# Side-chain replacements in a minibinder against an archaeal 4Fe-4S ferredoxin-type domain-containing protein

Target sequence: MSAGKKKFGLVFHPDKCSGCLDCEKACVKAHPSSVAAGKPRIKVSKNDGGKIKALMCVHCDSCPPSEVCPSALFEFHDEGKYWTLDEHRCFACMACIPRCPFDGVFFEGSFGVETAYSCDLCAGDPACVKACKPGALTLETHREE

Starting binder sequence: GYEEELRELMELLLSDEQRKEVFRLLRAAQSPDELNYAVRFMGQNMMRNAMALGDAEAGRRIIRAVQPVWDEIDRLRQ

Predicted starting complex, target first:
């Protein structure tokens, strides 16, 4: 069943994306208490050829960043199949950042207090999906019947 | 226990300036969130300095000593 691996979490469809960045704005708005205030947990950009790319946590079954956090701040929530990172206990060591193959763990430093941060799927109700009018972001909850 | 360990770690790993700022932040804190900020400032500066020294043992001591403080802050948020 590896090829039929259940796909939960955010899926980005670049061919449908308008580049409006409403997803980033909605994400910031959904996280008013973040240590990384004002920073989105999905980052949409355009490359040299005009291709749109999104960096985000894809909520892997096995999370390499979680394996190197010395404080074990990454938690998997089996009910909704998503990861959270407790930014309020982050020691800012940055060990997790290069371990994500999808570049979905971000780092913010401001005025001497820094944190790693990543998508938390809004506890299963992603604001970015709701804000994405063209349907370029979707939440996949199951795939196989 | 952990209070004495934290004092020892602060003496070992923080500059005089950093220690003064930690205590200023702790004295000024009026909410669990402000207390969390003070504890993050303390813990992150100690960790940064331990890493600069290559002192992995100090890093483990910091993590251990700070956990009870995080737990207490979480209780205060209840």
């Amino acid at each position: 069943m590896s090829a039929g691996k259940k796909k939960f979490g955010l899926v980005f469809h670049p061919d449908k994306c308008s580049g409006c960045l409403d997803c980033e704005k909605a994400c910031v708005k959904a996280h008013p208490s973040s240590v990384a205030a004002g920073k989105p947990r999905i980052k949409v950009s355009k490359n040299d050829g005009g291709k749109i790319k999104a960096l985000m946590c894809v909520h892997c079954d096995s999370c390499p960043p979680s394996e190197v956090c010395p404080s074990a701040l990454f938690e998997f929530h089996d009910e909704g199949k998503y990861w959270t990172l407790d930014e309020h206990r982050c020691f800012a060591c940055m060990a997790c950042i290069p371990r994500c193959p999808f570049d979905g763990v971000f780092f913010e430093g401001s005025f001497g207090v820094e944190t790693a941060y990543s998508c938390d799927l809004c506890a299963g109700d992603p604001a970015c999906v709701k804000a994405c009018k063209p349907g370029a972001l979707t939440l996949e909850t199951h795939r196989e019947e | 226990g952990y209070e004495e360990e934290l004092r020892e770690l602060m003496e070992l790993l923080l500059s005089d300036e950093q220690r003064k700022e930690v205590f200023r932040l702790l004295r000024a804190a009026q909410s669990p969130d402000e207390l969390n900020y003070a504890v993050r400032f303390m813990g992150q500066n100690m960790m940064r300095n331990a890493m600069a020294l290559g002192d992995a043992e100090a890093g483990r001591r910091i993590i251990r000593a700070v956990q009870p403080v995080w737990d207490e802050i979480d209780r205060l948020r209840q």

All structures and outcomes were computed, not measured, with each effect judged by comparing predicted interfaces.

## p.Arg40Tyr/p.Ile63Val

In the starting binder, Arg40 on helix 3 lay against target Val35 and His88, and Ile63 on helix 4 against target Pro70 and Phe91. The double mutant was predicted to bind worse. It could not be placed reliably on the target, and neither replacement could be blamed individually.

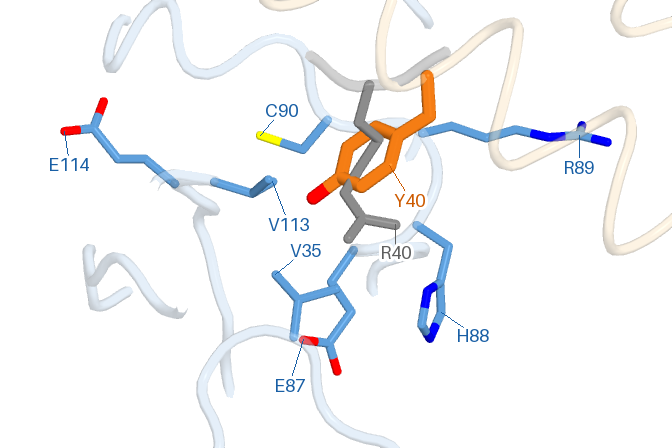
p.Arg40Tyr, with the old side chain in gray, the new one in orange, and target residues including Val35 and His88 in blue. The close-ups each come from a single predicted structure, whose polar contacts are dashed; the text goes by what most predictions agree on, which may be fewer bonds.

## p.Val66Leu/p.Asp71Lys

On binder helix 4, Val66 touched target Phe91, and Asp71 formed a salt bridge with target Arg89. Predicted binding became far worse, with no dependable bound arrangement. Leucine may have crowded the aromatic ring, or lysine may have repelled the arginine.

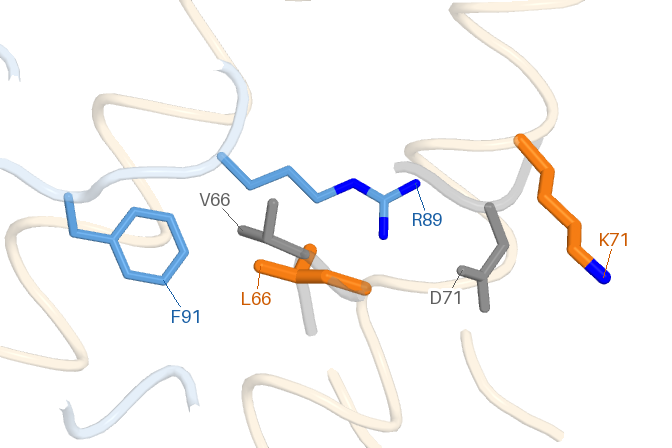
p.Val66Leu/p.Asp71Lys with target Arg89 and Phe91.

## p.Gly43Phe

Binder Gly43, on helix 3, only grazed target Phe91. With phenylalanine there, the binder was predicted to bind far worse. Its placement was uncertain, but the new ring plausibly took up room that the target needed.

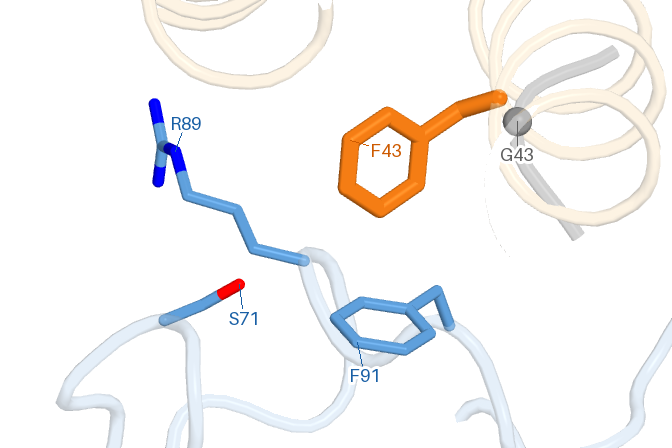
p.Gly43Phe with target Ser71, Arg89 and Phe91.

## p.Arg48Leu

Arg48 on binder helix 3 made a salt bridge with target Glu114. The leucine mutant was predicted to bind far worse and yielded no reliable complex. Leucine cannot pair with a carboxylate, so the result suggested that this bridge was an important anchor.

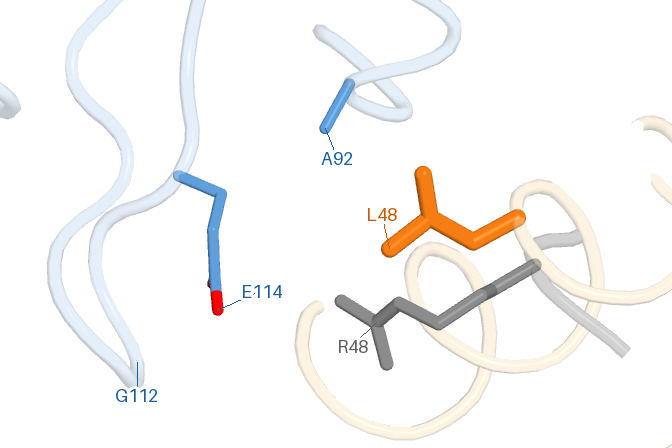
p.Arg48Leu with target Ala92, Gly112 and Glu114.

## p.Tyr2Pro

Binder Tyr2, at the beginning of helix 1, had no consistent contact with the target. Replacing it with proline made predicted binding worse. Proline had no such contact either, so the interface offered no explanation.

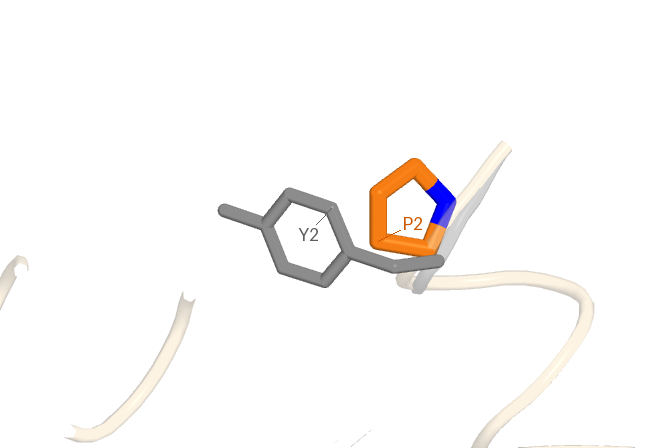
p.Tyr2Pro, with no target residue near enough to draw.

## p.Phe41Leu

Phe41 on binder helix 3 brushed target Gly112 and Val113. This mutant was predicted to bind worse. Leucine kept no steady hold on the target, and binder Asn36 lost its hydrogen bond to the backbone of target His88. The larger ring may have helped position the helix.

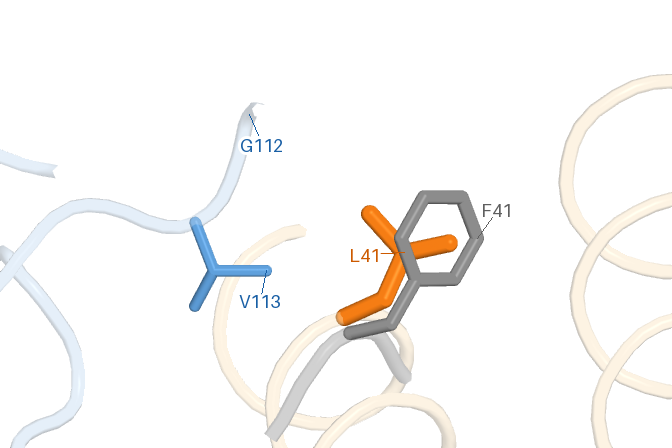
p.Phe41Leu with target Gly112 and Val113.

## p.Gln44Leu/p.Trp70Asn

Binder Gln44, on helix 3, hydrogen-bonded to the target backbone at Cys90 and Glu114 and rested against Phe91 and Ala92. Binder Trp70, on helix 4, lay against target Arg89 and hydrogen-bonded to it through its own backbone. The mutant was predicted to bind far worse, and no trustworthy arrangement emerged. Leucine lacks glutamine's hydrogen-bonding amide and asparagine lacks tryptophan's broad surface, so either loss could have mattered.

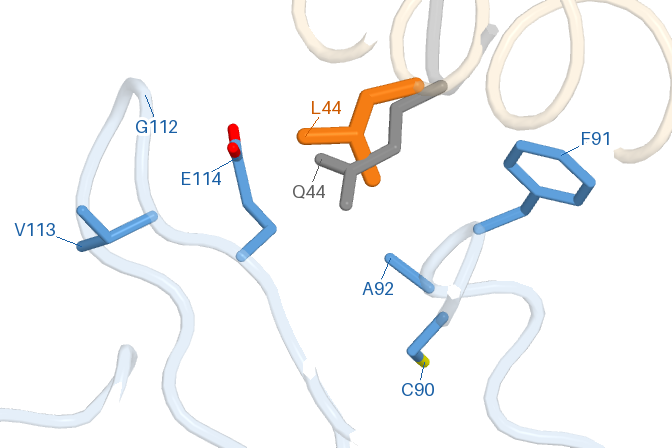
p.Gln44Leu with target residues including Cys90, Phe91, Ala92 and Glu114.

## p.Gly43Lys

Here a long, charged side chain replaced binder Gly43, which sat just within reach of target Phe91. Binding was predicted to be far worse, with the binder's position left uncertain. Since lysine and phenylalanine differ so much chemically, their shared problem was probably size.

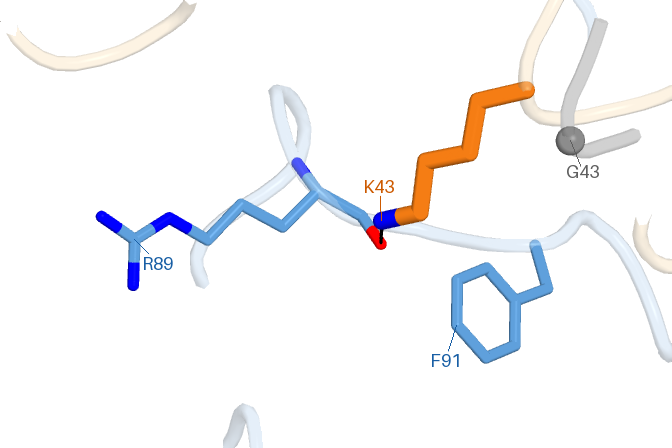
p.Gly43Lys with target Arg89 and Phe91.

## p.Arg77Leu

Arg77, near the end of binder helix 4, made marginal contact with target His88. The mutant was predicted to bind worse. Leucine found no regular partner, and target Arg89 lost its hydrogen bond with binder Gln67 and its salt bridge with binder Asp71. The cost may therefore have been indirect.

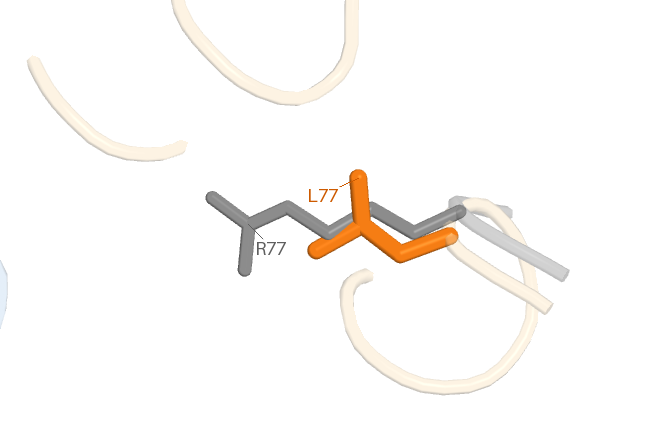
p.Arg77Leu, with the old binder laid onto the new pose and no target residue near enough to draw.

## p.Arg40Ser/p.Met51Val

These replacements shortened two side chains on binder helix 3: Arg40, which touched target Val35 and His88, and Met51, which touched target Cys93. Predicted binding was about unchanged, and the starting binder remained the working design. Binder Ser40 and Gln44 now met target Val113, while binder Val51 had no stable contact. Gains and losses may have cancelled.

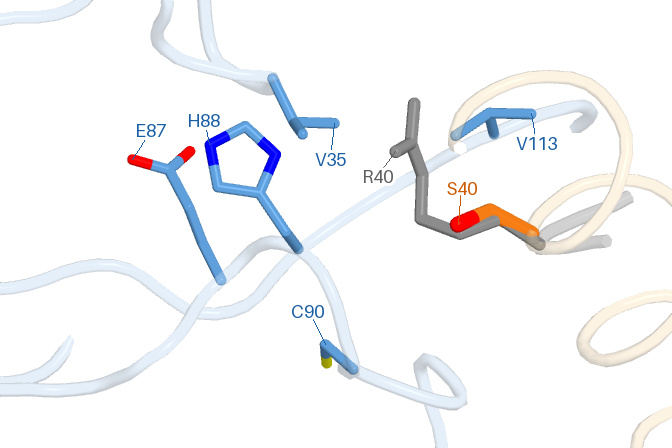
p.Arg40Ser with target residues including Val35, His88 and Val113.

## p.Met51His/p.Ile63Gly

Binder Met51 lay against target Cys93, and binder Ile63 against target Pro70 and Phe91. Replacing both gave a mutant predicted to bind worse. Histidine made no lasting contact, and glycine only skimmed target Pro70 and Ser71. Binder Met47 reached target Pro70, but binder Arg40 left target His88, and binder Gln67 and Asp71 released target Arg89. Reduced nonpolar packing was a plausible cause, though the two replacements were not separated.

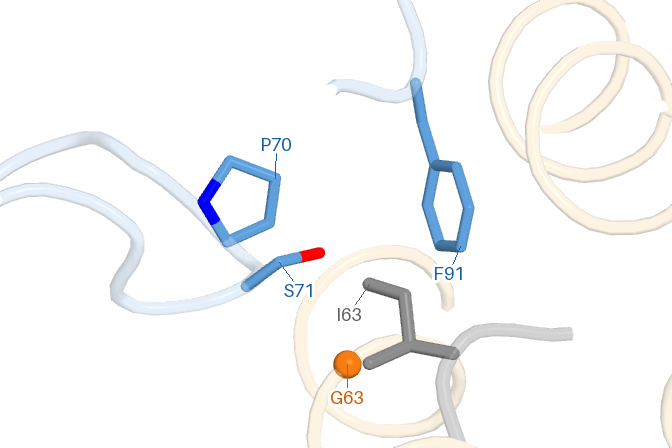
p.Ile63Gly with target Pro70, Ser71 and Phe91.

## p.Asn36Glu

Asn36 on binder helix 3 hydrogen-bonded to the backbone of target His88. The glutamate mutant was predicted to bind far better and became the working design.

Binder Glu36 lay along target His88 and Arg89 and formed a salt bridge with the latter, while binder Ile63 gained contact with target Ser71. In exchange, target Arg89 lost its bonds to binder Gln67 and Asp71. Like charges also came close: binder Glu36 to target Asp86, and binder Arg77 to target Arg89. The new bridge and packing apparently outweighed these costs.

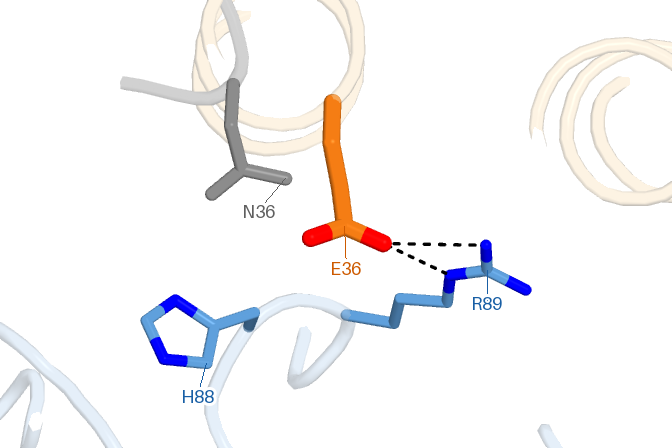
p.Asn36Glu with target His88 and Arg89.

## p.Met51Phe

In the new working design, phenylalanine replaced binder Met51, the partner of target Cys93. The mutant was predicted to bind far worse and could not be positioned with confidence. A bulky, rigid ring may not have fitted where flexible methionine did.

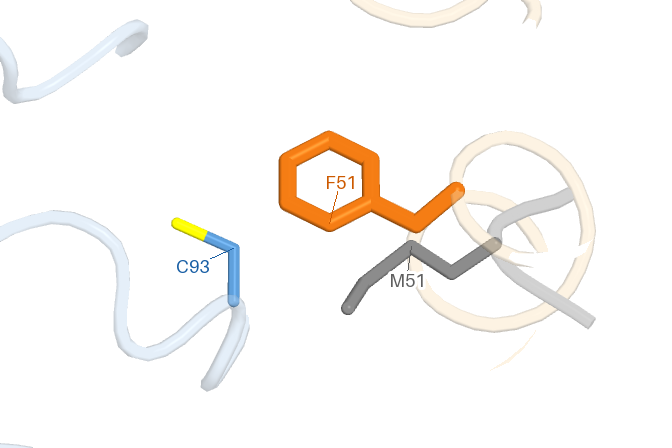
p.Met51Phe with target Cys93.

## p.Val39Ile/p.Arg40Gln

On binder helix 3, Val39 lightly touched target Phe91. Binder Arg40 by now contacted target Val35, His88 and Arg89 and hydrogen-bonded to the backbone of target Glu114. This mutant was predicted to bind better, and both replacements joined Glu36 in the working design.

Binder Ile39 still only grazed target Phe91. Binder Gln40 hydrogen-bonded to the target backbone at Glu87 and Cys90 and rested against His88 and Val113. Binder Tyr37, Phe41 and Gln44 also closed onto target Val113. An amide can both donate and accept hydrogen bonds, which probably suited this loop, although the gain could not be assigned to glutamine alone.

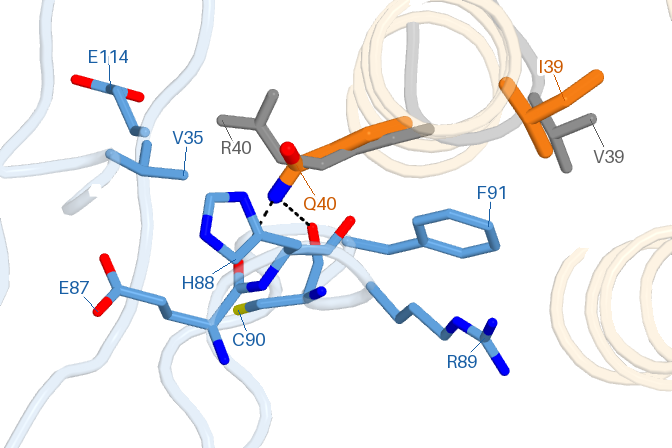
p.Val39Ile/p.Arg40Gln with target residues including Glu87, His88, Cys90 and Phe91.

## p.Ile63Thr

Binder Ile63 sat against target Pro70, Ser71 and Phe91. With the smaller, polar threonine, predicted binding was far worse. Threonine touched and hydrogen-bonded to target Ser71 but gave up the other two partners. Binder Glu36 lost its packing and salt bridge with target Arg89, and binder Gln40 switched a backbone partner from target Glu87 to His88. The added hydrogen bond seemingly could not repay the lost nonpolar contact and charge pair.

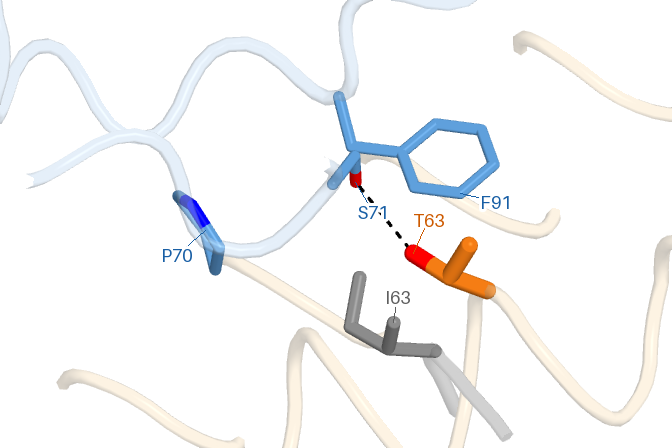
p.Ile63Thr with target Pro70, Ser71 and Phe91.

## p.Gly43Phe in the updated working design

Binder Gly43 still made only slight contact with target Phe91. The phenylalanine mutant was again predicted to bind far worse. This time the new ring was modelled against target Phe91, but binder Gln44, Met51 and Ile62 lost their packing with target Ala92, Cys93 and Phe91, respectively. The ring probably acted as a wedge, making its own contact at its neighbours' expense.

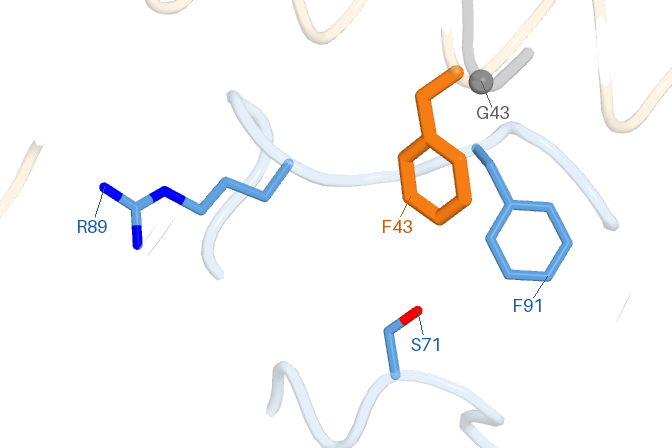
p.Gly43Phe with target Ser71, Arg89 and Phe91.

## p.Gln40Val

Binder Gln40 bonded to the backbone of target Glu87 and Cys90 and touched target His88 and Val113. The valine mutant was predicted to bind far worse. Valine leaned on target Arg89 instead, and binder Tyr37, Phe41 and Gln44 all lost their packing against target Val113. This suggested that glutamine's reach and hydrogen bonds helped seat helix 3.

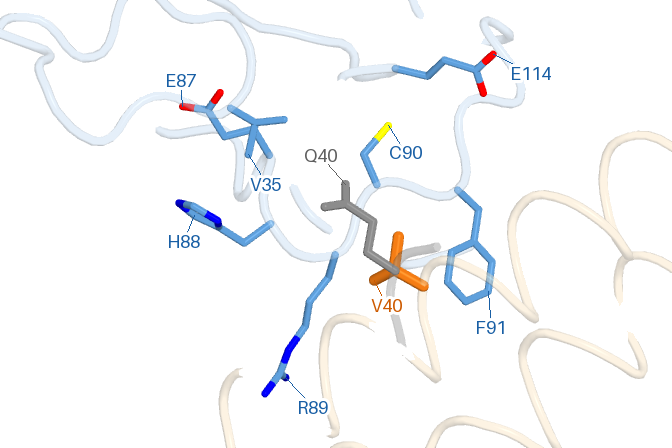
p.Gln40Val with target residues including Glu87, His88, Arg89 and Cys90.

## p.Glu36Arg

This replacement reversed the charge of binder Glu36, which touched target His88 and Arg89 and formed a salt bridge with the latter. The mutant was predicted to bind worse. Arginine kept only the contact with target His88, and target Arg89 returned to binder Gln67 and Asp71. That arrangement resembled the starting one, supporting the inference that target Arg89 was better engaged from position 36.

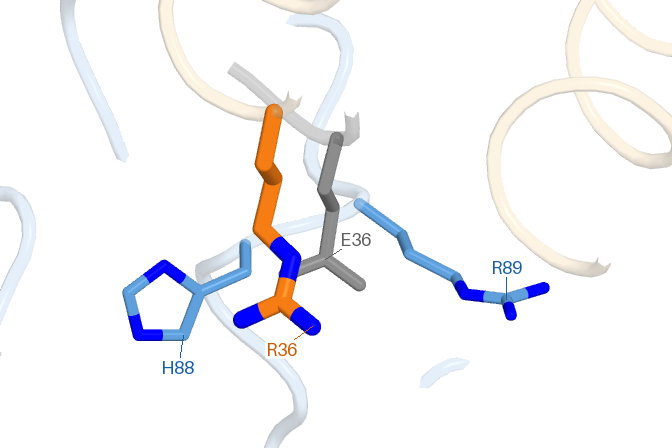
p.Glu36Arg with target His88 and Arg89.

## The final design and what the target wanted

The best design carried p.Asn36Glu/p.Val39Ile/p.Arg40Gln. It was predicted to bind far better than the starting binder, through a confidently modelled interface.

Final binder sequence: GYEEELRELMELLLSDEQRKEVFRLLRAAQSPDELEYAIQFMGQNMMRNAMALGDAEAGRRIIRAVQPVWDEIDRLRQ

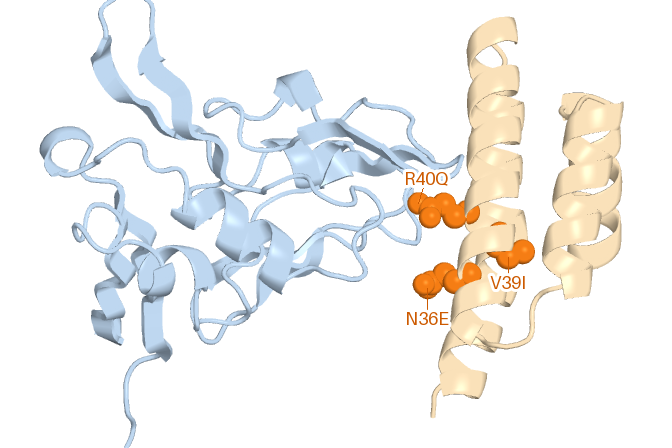
The final complex, with the target in pale blue, the binder in pale orange, and the side chains changed by p.Asn36Glu/p.Val39Ile/p.Arg40Gln as orange spheres.

The predictions favored a binder whose helices 3 and 4 gripped the target loop from Glu87 to Cys93 and the strand residues Val113 and Glu114. Complementary charges suited this surface: binder Glu36 and Asp74 paired with target Arg89, and binder Arg48 with target Glu114. Glutamines at binder positions 40 and 44 supplied hydrogen bonds to the target backbone, and joined aromatic Tyr37 and Phe41 against target Val113.

Around target Phe91, the favored design kept nonpolar side chains at binder Met47, Ile62, Ile63, Val66 and Trp70, with Gly43 apparently leaving room for the ring. On the binder, the predictions argued against bulk at position 43, phenylalanine at 51, a smaller polar residue at 63, valine at 40, leucine at 41 or 48, and a positive charge at 36.